# Tuning a nanobody against a Cellvibrio Rieske protein

Target, the Rieske protein from Cellvibrio (possibly one domain of it): MPFVALEKLHQLYDGYRKAFTLGGQPLLLLQENGKTLLMKNSCPHAGAALTYATCVGNAIRCPLHGMVFDLHSGRSTNPACSDSLQFIPLIYEGNTLGVEWN

Starting nanobody, numbered sequentially along the chain: QVQLVESGGGVVQTGDSLMLSCTVSGHTSSISAVGWFRQTPRKQREFVAAILTSDDYTIYGNSVKGRFTVSRDNAKNMVYLRMNSLKPEDTAVYFCAVSRRRRLELWSSSDYNYWGQGTQVTVSS

Computed backbone of the complex, before any changes:
Amino acid sequence: MPFVALEKLHQLYDGYRKAFTLGGQPLLLLQENGKTLLMKNSCPHAGAALTYATCVGNAIRCPLHGMVFDLHSGRSTNPACSDSLQFIPLIYEGNTLGVEWN
Amino acid sequence: QVQLVESGGGVVQTGDSLMLSCTVSGHTSSISAVGWFRQTPRKQREFVAAILTSDDYTIYGNSVKGRFTVSRDNAKNMVYLRMNSLKPEDTAVYFCAVSRRRRLELWSSSDYNYWGQGTQVTVSS
Repeated sequence: MPFVALEKLHQLYDGYRKAFTLGGQPLLLLQENGKTLLMKNSCPHAGAALTYATCVGNAIRCPLHGMVFDLHSGRSTNPACSDSLQFIPLIYEGNTLGVEWN
Repeated sequence: QVQLVESGGGVVQTGDSLMLSCTVSGHTSSISAVGWFRQTPRKQREFVAAILTSDDYTIYGNSVKGRFTVSRDNAKNMVYLRMNSLKPEDTAVYFCAVSRRRRLELWSSSDYNYWGQGTQVTVSS
């Protein structure tokens, strides 16, 4: 799979957030609590973009209905919601962070 | 080939600090990352920390962030894991590992090519 560079490592910091589109798929790169994550940029509950979602501690709050998802497990705090954040593996190459895509 | 030897493990008390060392020898010219992993008897190896050789960028597992520091000394071919504020849940066998992969998932043990034998860290209350 081809490597697609997303960001240089020195540009990352806690609170970092950037949206990307690869092959029509919306993606979100973020860093919180020293952990860098790549995910589909879609709230699992209703599909809203997470670009401007609030992060508090190890959680992200969907801006549409306020549903909260844990950034470690991807699971909602609402036990009625069986959907979860869809994480995508991050690939490191030299000083660059990216994804193997397509 | 690459040979890895960990040292510095032992028995300590909750709240103590400990520094682990990893000596990296052999064919070191294409190493892209040095990682620390840990394992308890009933679990898969857990990613602890890594340092990238390109610019010494460091990455930490969620359970150790703020307490552990990885560093390296290229002149001595040494990588260090400084462990502060140790807790009983940090009890594990700690492994040093290296990757030669140009592209790798830093927390995936399958992307690391060479592994040390491990050093036991035991944190008592």

Every structure and binding effect described here is computed rather than measured.

## 1. Y57V

Could Y57V cost the starting binder some of its grip on the target?

Result: Yes, the predicted grip loosens. Tyr57, in the binder's CDR2 loop, rests against target Leu9, whereas the valine mutant cannot be placed reliably. Valine may be too short to cover that hydrophobic spot. The starting design remains the incumbent, the best so far, on which each new mutant is built.

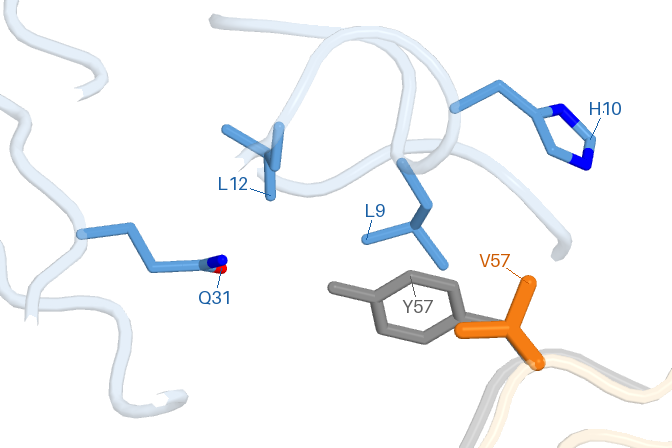
Y57V near target Leu9 and Leu12, with the old side chain gray, the new one orange and target residues blue. Here and below, any dashes link polar atoms that lie close in one sampled model; some don't hold up in repeat predictions, and the text doesn't count them.

## 2. V34Y and E105N

Does the V34Y, E105N mutant bind the target less well than the incumbent?

Result: No, it is predicted to bind better, and both swaps are kept. In CDR3, Glu105 lies against target Pro89 and Ile91, while Asn105 only grazes that stretch. Removing a charge beside nonpolar residues may help. Binder residue 34, in CDR1, makes no lasting contact in either form, but an indirect contribution cannot be excluded.

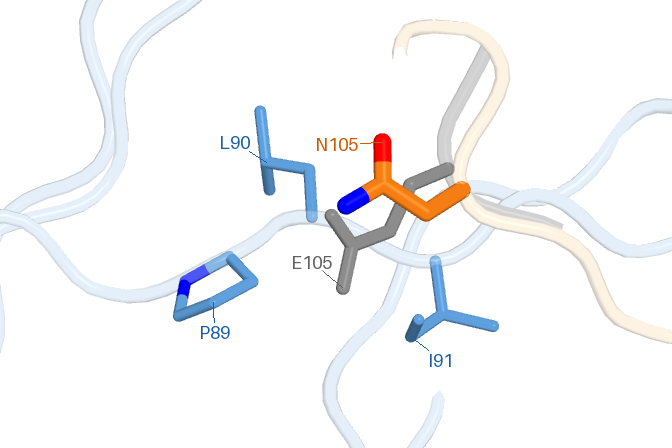
E105N beside target Pro89, Leu90 and Ile91.

## 3. L104G

Compare the L104G mutant with the incumbent: which binds the target more tightly?

Result: The incumbent, by a wide predicted margin. Its CDR3 residue Leu104 leans on Tyr92, in a target strand, and their backbones share a hydrogen bond. With glycine, no dependable binding arrangement emerges. Glycine could make the same bond, so lost side-chain contact or added flexibility is the likelier cause.

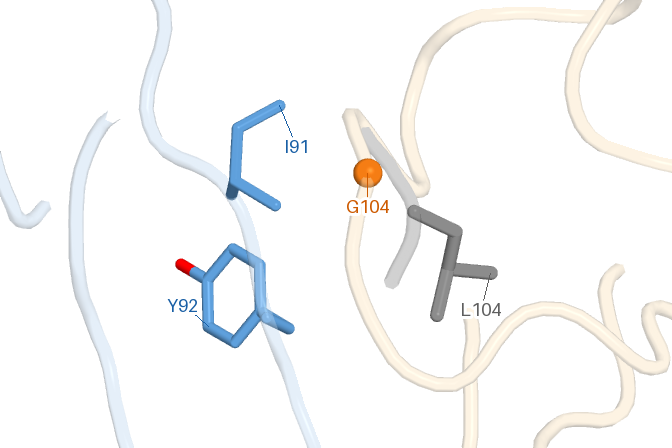
L104G laid onto the incumbent's pose, beside target Ile91 and Tyr92.

## 4. L52I

Would L52I make the binder better?

Result: Probably not; predicted binding looks about the same. In CDR2, Leu52 skims target Leu9, Tyr92 and Gly94, while Ile52 settles against Tyr92. The closer contact brings no evident benefit, and leucine stays.

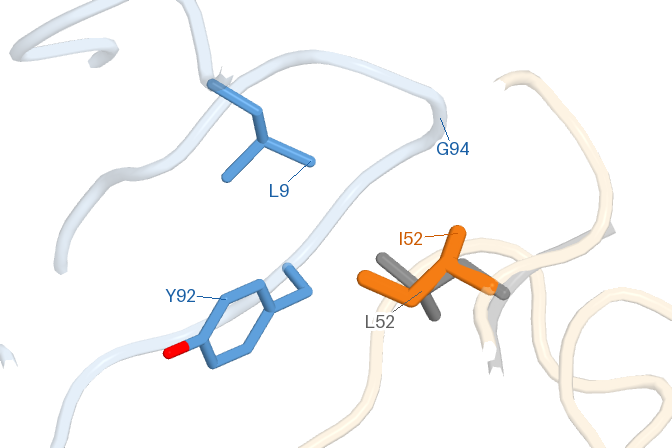
L52I among target Leu9, Tyr92 and Gly94.

## 5. L104P

Could L104P weaken the binder's hold on the target?

Result: Yes, the modelled hold weakens sharply, and the swap is dropped. Leu104 bonds to the backbone of target Tyr92, but the proline mutant has no clear placement. Proline lacks an amide hydrogen and restricts backbone shape, either of which could spoil pairing with a strand.

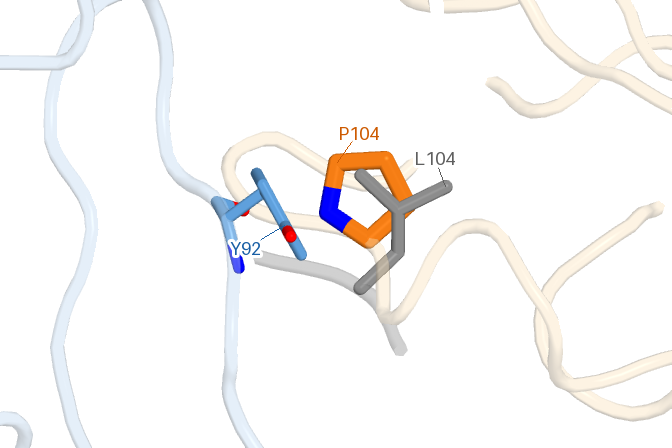
L104P laid onto the incumbent's pose, beside target Tyr92.

## 6. L104G and W107H

Does the L104G, W107H mutant bind less well than the incumbent?

Result: Yes, far less well in the prediction, so neither swap is kept. Binder Leu104 and Trp107 both touch target Tyr92, while the mutant's position is uncertain. Since L104G is already very damaging alone, this says little about histidine at 107.

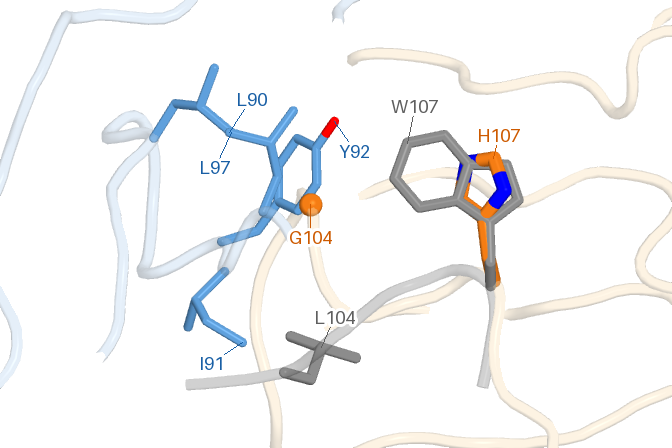
L104G and W107H laid onto the incumbent's pose, near target Leu90, Ile91 and Tyr92.

## 7. L104I

Between the L104I mutant and the incumbent, which binds more tightly?

Result: The mutant is predicted to, and it becomes the incumbent. Ile104 preserves the backbone hydrogen bond to target Tyr92 and adds no contact, so the contacts do not explain the gain. Isoleucine branches close to the backbone and favors extended conformations, which may steady CDR3 against the target strand.

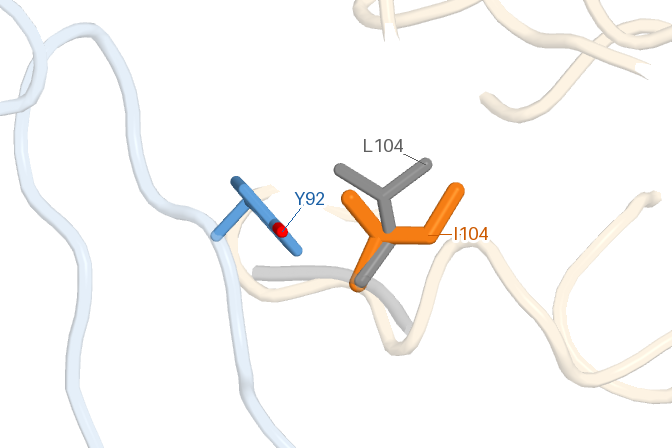
L104I beside target Tyr92.

## 8. I104W

Would I104W improve the binder?

Result: Probably not; computed binding looks far worse, and Ile104 stays. The incumbent pairs with the backbone of target Tyr92 here, whereas the mutant finds no convincing fit. Tryptophan may be too bulky to let the two backbones meet.

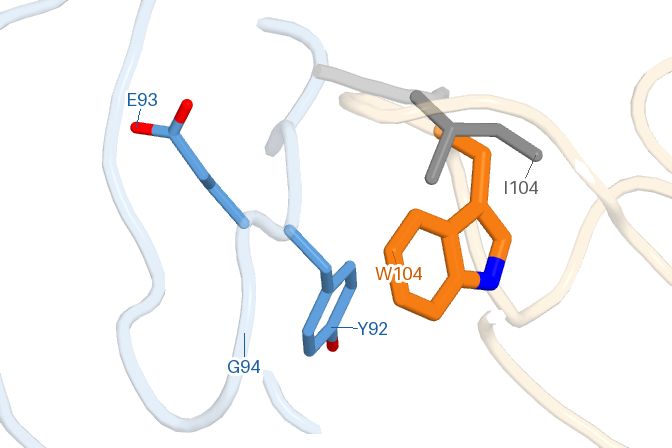
I104W near target Tyr92, Glu93 and Gly94.

## 9. R102L and N105M

Could R102L with N105M cost the binder some grip?

Result: Yes, the predicted grip loosens, and both swaps are discarded. In CDR3, Leu102 still touches target Glu93 but cannot form arginine's salt bridge. Met105 lies against target Pro89 and Ile91, and binder Trp107 gains contact with target Leu90. The lost charge pair may outweigh these additions, though the swaps are not tested separately.

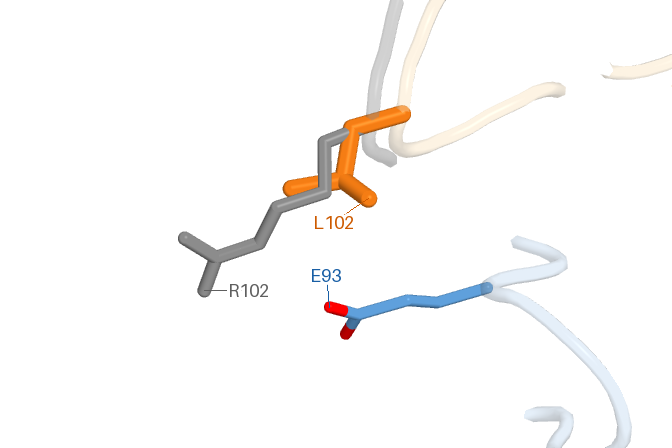
R102L beside target Glu93.

## 10. D55I

Does the D55I mutant bind less well than the incumbent?

Result: No, it is expected to bind better, and it takes over. In CDR2, Asp55 only brushes target Asn95, whereas Ile55 nestles against both Asn95 and Leu9, in a target helix. A nonpolar side chain plausibly suits that leucine better than a charged one, enough to offset binder Ile59 slipping away from target Tyr92.

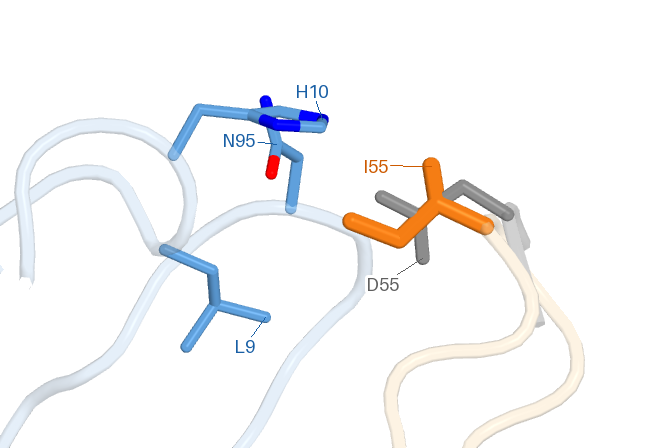
D55I near target Leu9, His10 and Asn95.

## 11. I59F and N105F

Compare the I59F, N105F mutant with the incumbent: which binds more tightly?

Result: The incumbent, by a large computed margin. Binder Phe59 presses on target Tyr92, which Ile59 hardly reaches, and Phe105 replaces asparagine's light touch with contacts to target Pro89, Ile91 and Glu100. These added contacts do not explain the loss; perhaps one or both rings are awkward to accommodate.

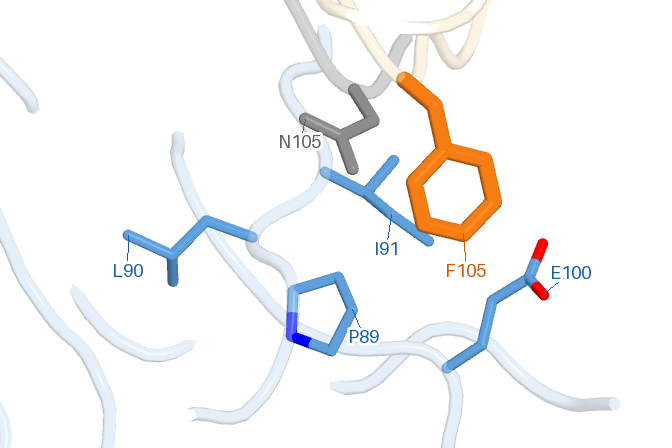
N105F near target Pro89, Ile91 and Glu100.

## 12. R102H and R103V

Would R102H with R103V make the binder better?

Result: Probably not; predicted binding looks much worse, and the arginines stay. Both form salt bridges with target Glu93, and Arg103 also lies along target Phe3 and Ile91. The mutant cannot be positioned with any certainty. Valine is uncharged and histidine mostly so, making lost attraction to Glu93 a likely cause.

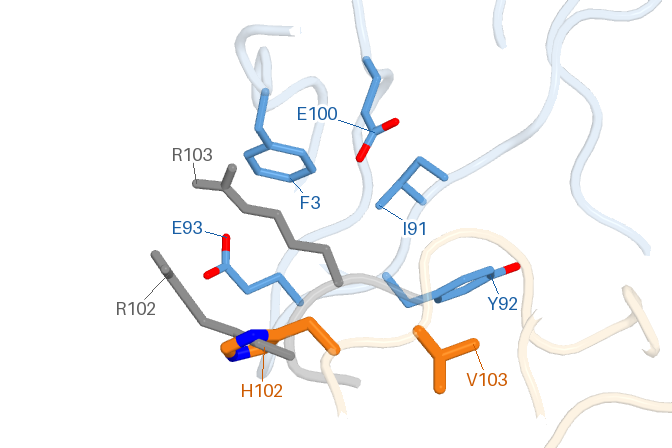
R102H and R103V laid onto the incumbent's pose, near target Phe3, Ile91 and Glu93.

## 13. W107Y

Could W107Y loosen the binder's grip?

Result: No, the modelled grip stays much as before. Binder Trp107 now rests on target Lys35 and hydrogen-bonds to Tyr92, while Tyr107 only skirts these and Thr36. The contacts leave unclear why so little changes. With no gain, the swap is not adopted.

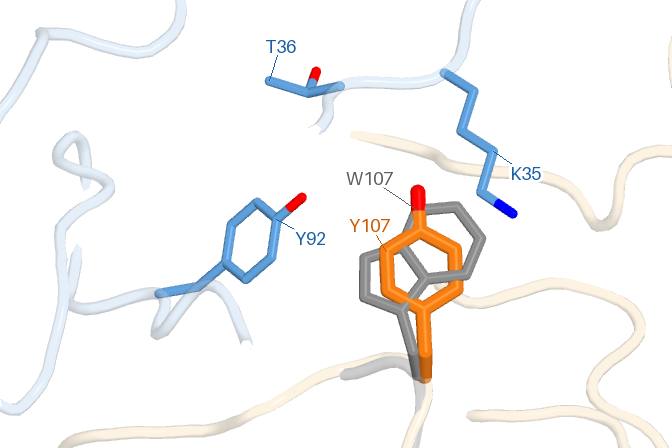
W107Y near target Lys35, Thr36 and Tyr92.

## 14. I31V, N105I and W107Y

Does the I31V, N105I, W107Y mutant bind less well than the incumbent?

Result: No, it is predicted to bind better, and all three swaps carry forward. Ile105 sits against target Pro89, which asparagine only grazes. Tyr107 trades tryptophan's contacts for a hydrogen bond to the backbone of target Leu90, and binder framework residue Asn62 gains one to target Lys35. Binder residue 31, in CDR1, has no consistent contact either way. W107Y alone is neutral, so the gain seems to need at least one of its companions.

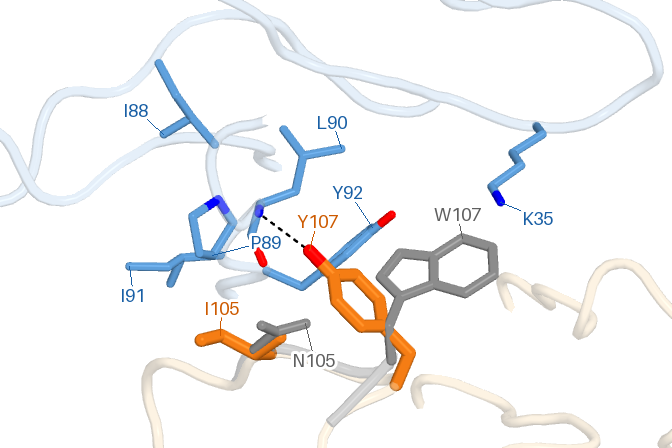
W107Y and N105I near target Lys35, Pro89, Leu90 and Tyr92.

## 15. I104L and I105E

Which binds more tightly, the I104L, I105E mutant or the incumbent?

Result: The incumbent, and the predicted gap is large. Leu104 keeps isoleucine's contacts with target Tyr92, while Glu105 puts a charge against target Pro89 and Ile91. Binder Asn62 loses target Lys35 and His72, and binder Tyr57 leaves Tyr92 as Ile59 returns to it. Both swaps restore starting residues, and the loss agrees with the earlier gains on replacing them.

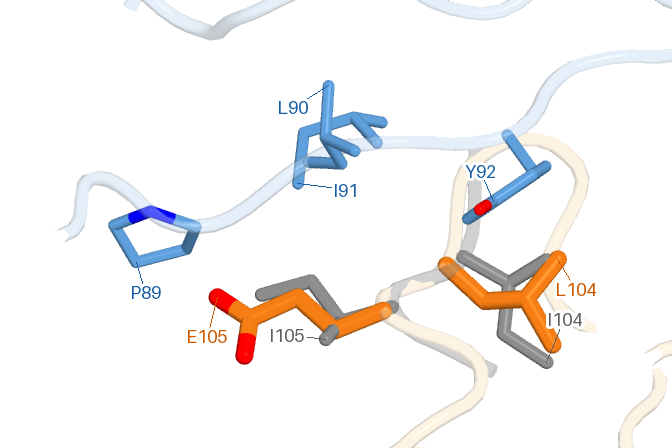
I104L and I105E along target Pro89 to Tyr92.

## 16. Y57F and I104Y

Would Y57F with I104Y improve the binder?

Result: Probably not; modelled binding looks far worse, and neither is kept. Phe57 retains target Leu9 but loses Tyr92, although Tyr104 still touches Tyr92 and bonds to its backbone. Binder Asn62 and Tyr107 lose their hydrogen bonds to target Lys35 and Leu90, and new contacts elsewhere do not appear to compensate. A bulky ring at 104 or the missing hydroxyl at 57 could be shifting the fit.

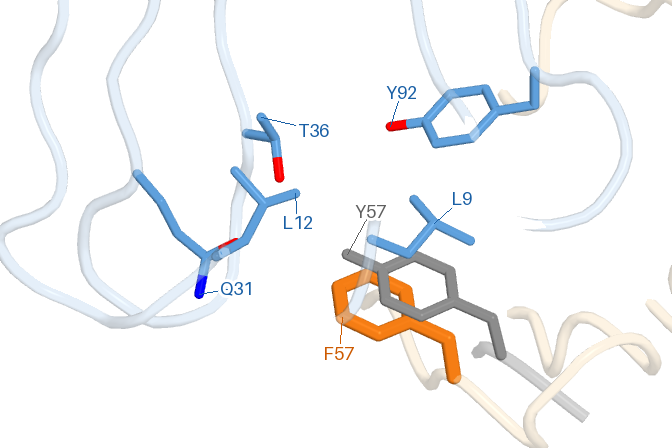
Y57F near target Leu9, Leu12 and Tyr92.

## 17. Y57I and Y107F

Could Y57I with Y107F cost the binder some of its hold?

Result: Yes, the predicted hold weakens greatly, and the incumbent stands. Ile57 reaches target Leu9 but not Tyr92, and Phe107 loses the bond to target Leu90. Binder Ile55 also parts from Leu9, and Asn62 no longer bonds to target Lys35. Either swap could be responsible.

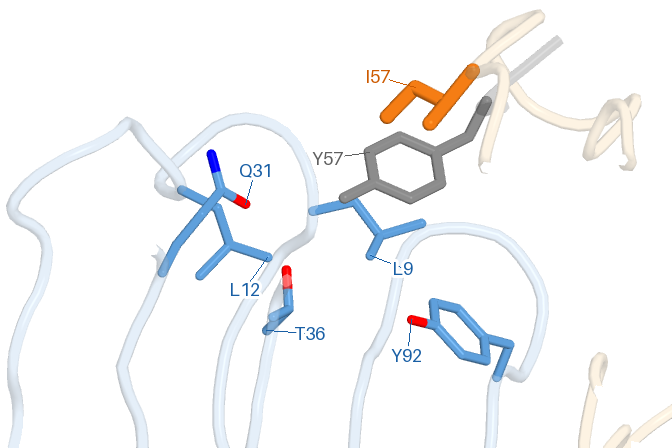
Y57I near target Leu9, Leu12 and Tyr92.

## 18. Y107F

Does Y107F alone leave the nanobody binding less well than the incumbent?

Result: Yes, far less well as computed, so Tyr107 stays. Phenylalanine lacks only the hydroxyl, yet the hydrogen bond to the backbone of target Leu90 disappears and the ring keeps no stable contact. Binder Tyr57 also loses target Tyr92. The hydroxyl appears to anchor this part of CDR3, and its removal could account for much of the previous mutant's loss.

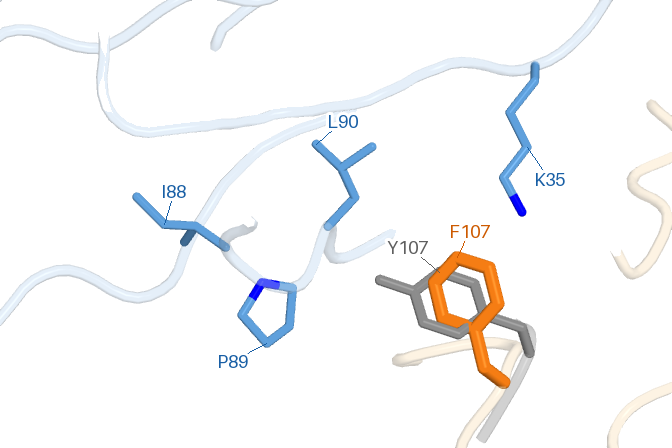
Y107F near target Lys35, Pro89 and Leu90.

## 19. R102G and L106I

Compare the R102G, L106I mutant with the incumbent: which binds more tightly?

Result: The incumbent is predicted to, by far. Gly102 gives up the salt bridge and scarcely meets target Glu93. Ile106 touches target Tyr92 as leucine does, while binder Tyr57 loses that contact. The missing arginine is the likelier cause, since every mutant lacking it fares worse, but it is never replaced alone.

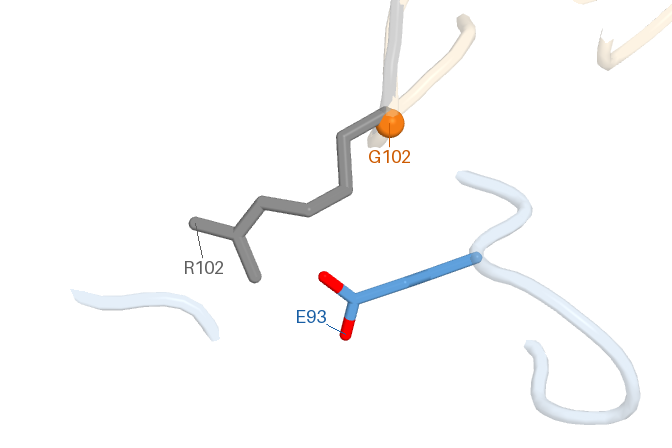
R102G beside target Glu93.

## What this target wants from a binder

The best design is mutant 14, with a confidently modelled interface and far better predicted binding than the start. It differs from the start by I31V, V34Y, D55I, L104I, E105I and W107Y.

Its sequence: QVQLVESGGGVVQTGDSLMLSCTVSGHTSSVSAYGWFRQTPRKQREFVAAILTSIDYTIYGNSVKGRFTVSRDNAKNMVYLRMNSLKPEDTAVYFCAVSRRRRIILYSSSDYNYWGQGTQVTVSS

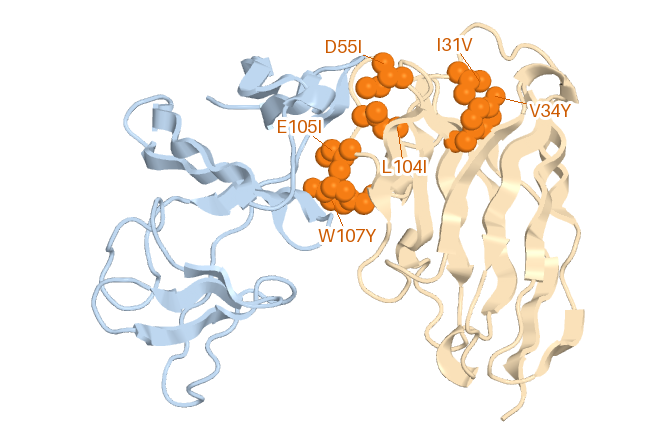
The whole final complex, with the target pale blue, the binder pale orange and side chains that differ from the start as orange spheres.

The predictions favor a CDR3 that follows the target from Pro89 to Glu93. Binder position 104 pairs with the backbone of target Tyr92, and isoleucine is the best residue tried there. Arginines at 102 and 103 complement target Glu93, Leu106 rests on Tyr92, and Tyr107 offers its hydroxyl to the backbone of target Leu90. Position 105 seems to suit a modest, uncharged side chain such as isoleucine, though it only ever changes alongside other residues.

In CDR2, the predictions favor nonpolar Ile55 and aromatic Tyr57 around target Leu9. Binder Ser54 adds a hydrogen bond to the backbone of target Gly94, and framework Asn62 bonds to target Lys35 and His72, though neither binder residue is tested by a swap.

The predictions argue against glycine, proline or a large ring at binder position 104, valine at 57 and phenylalanine at 107. Less directly, they disfavor removing the arginines or putting glutamate at 105. Extra contact is no guarantee of progress: several mutants add it and are predicted to bind no better, or much worse.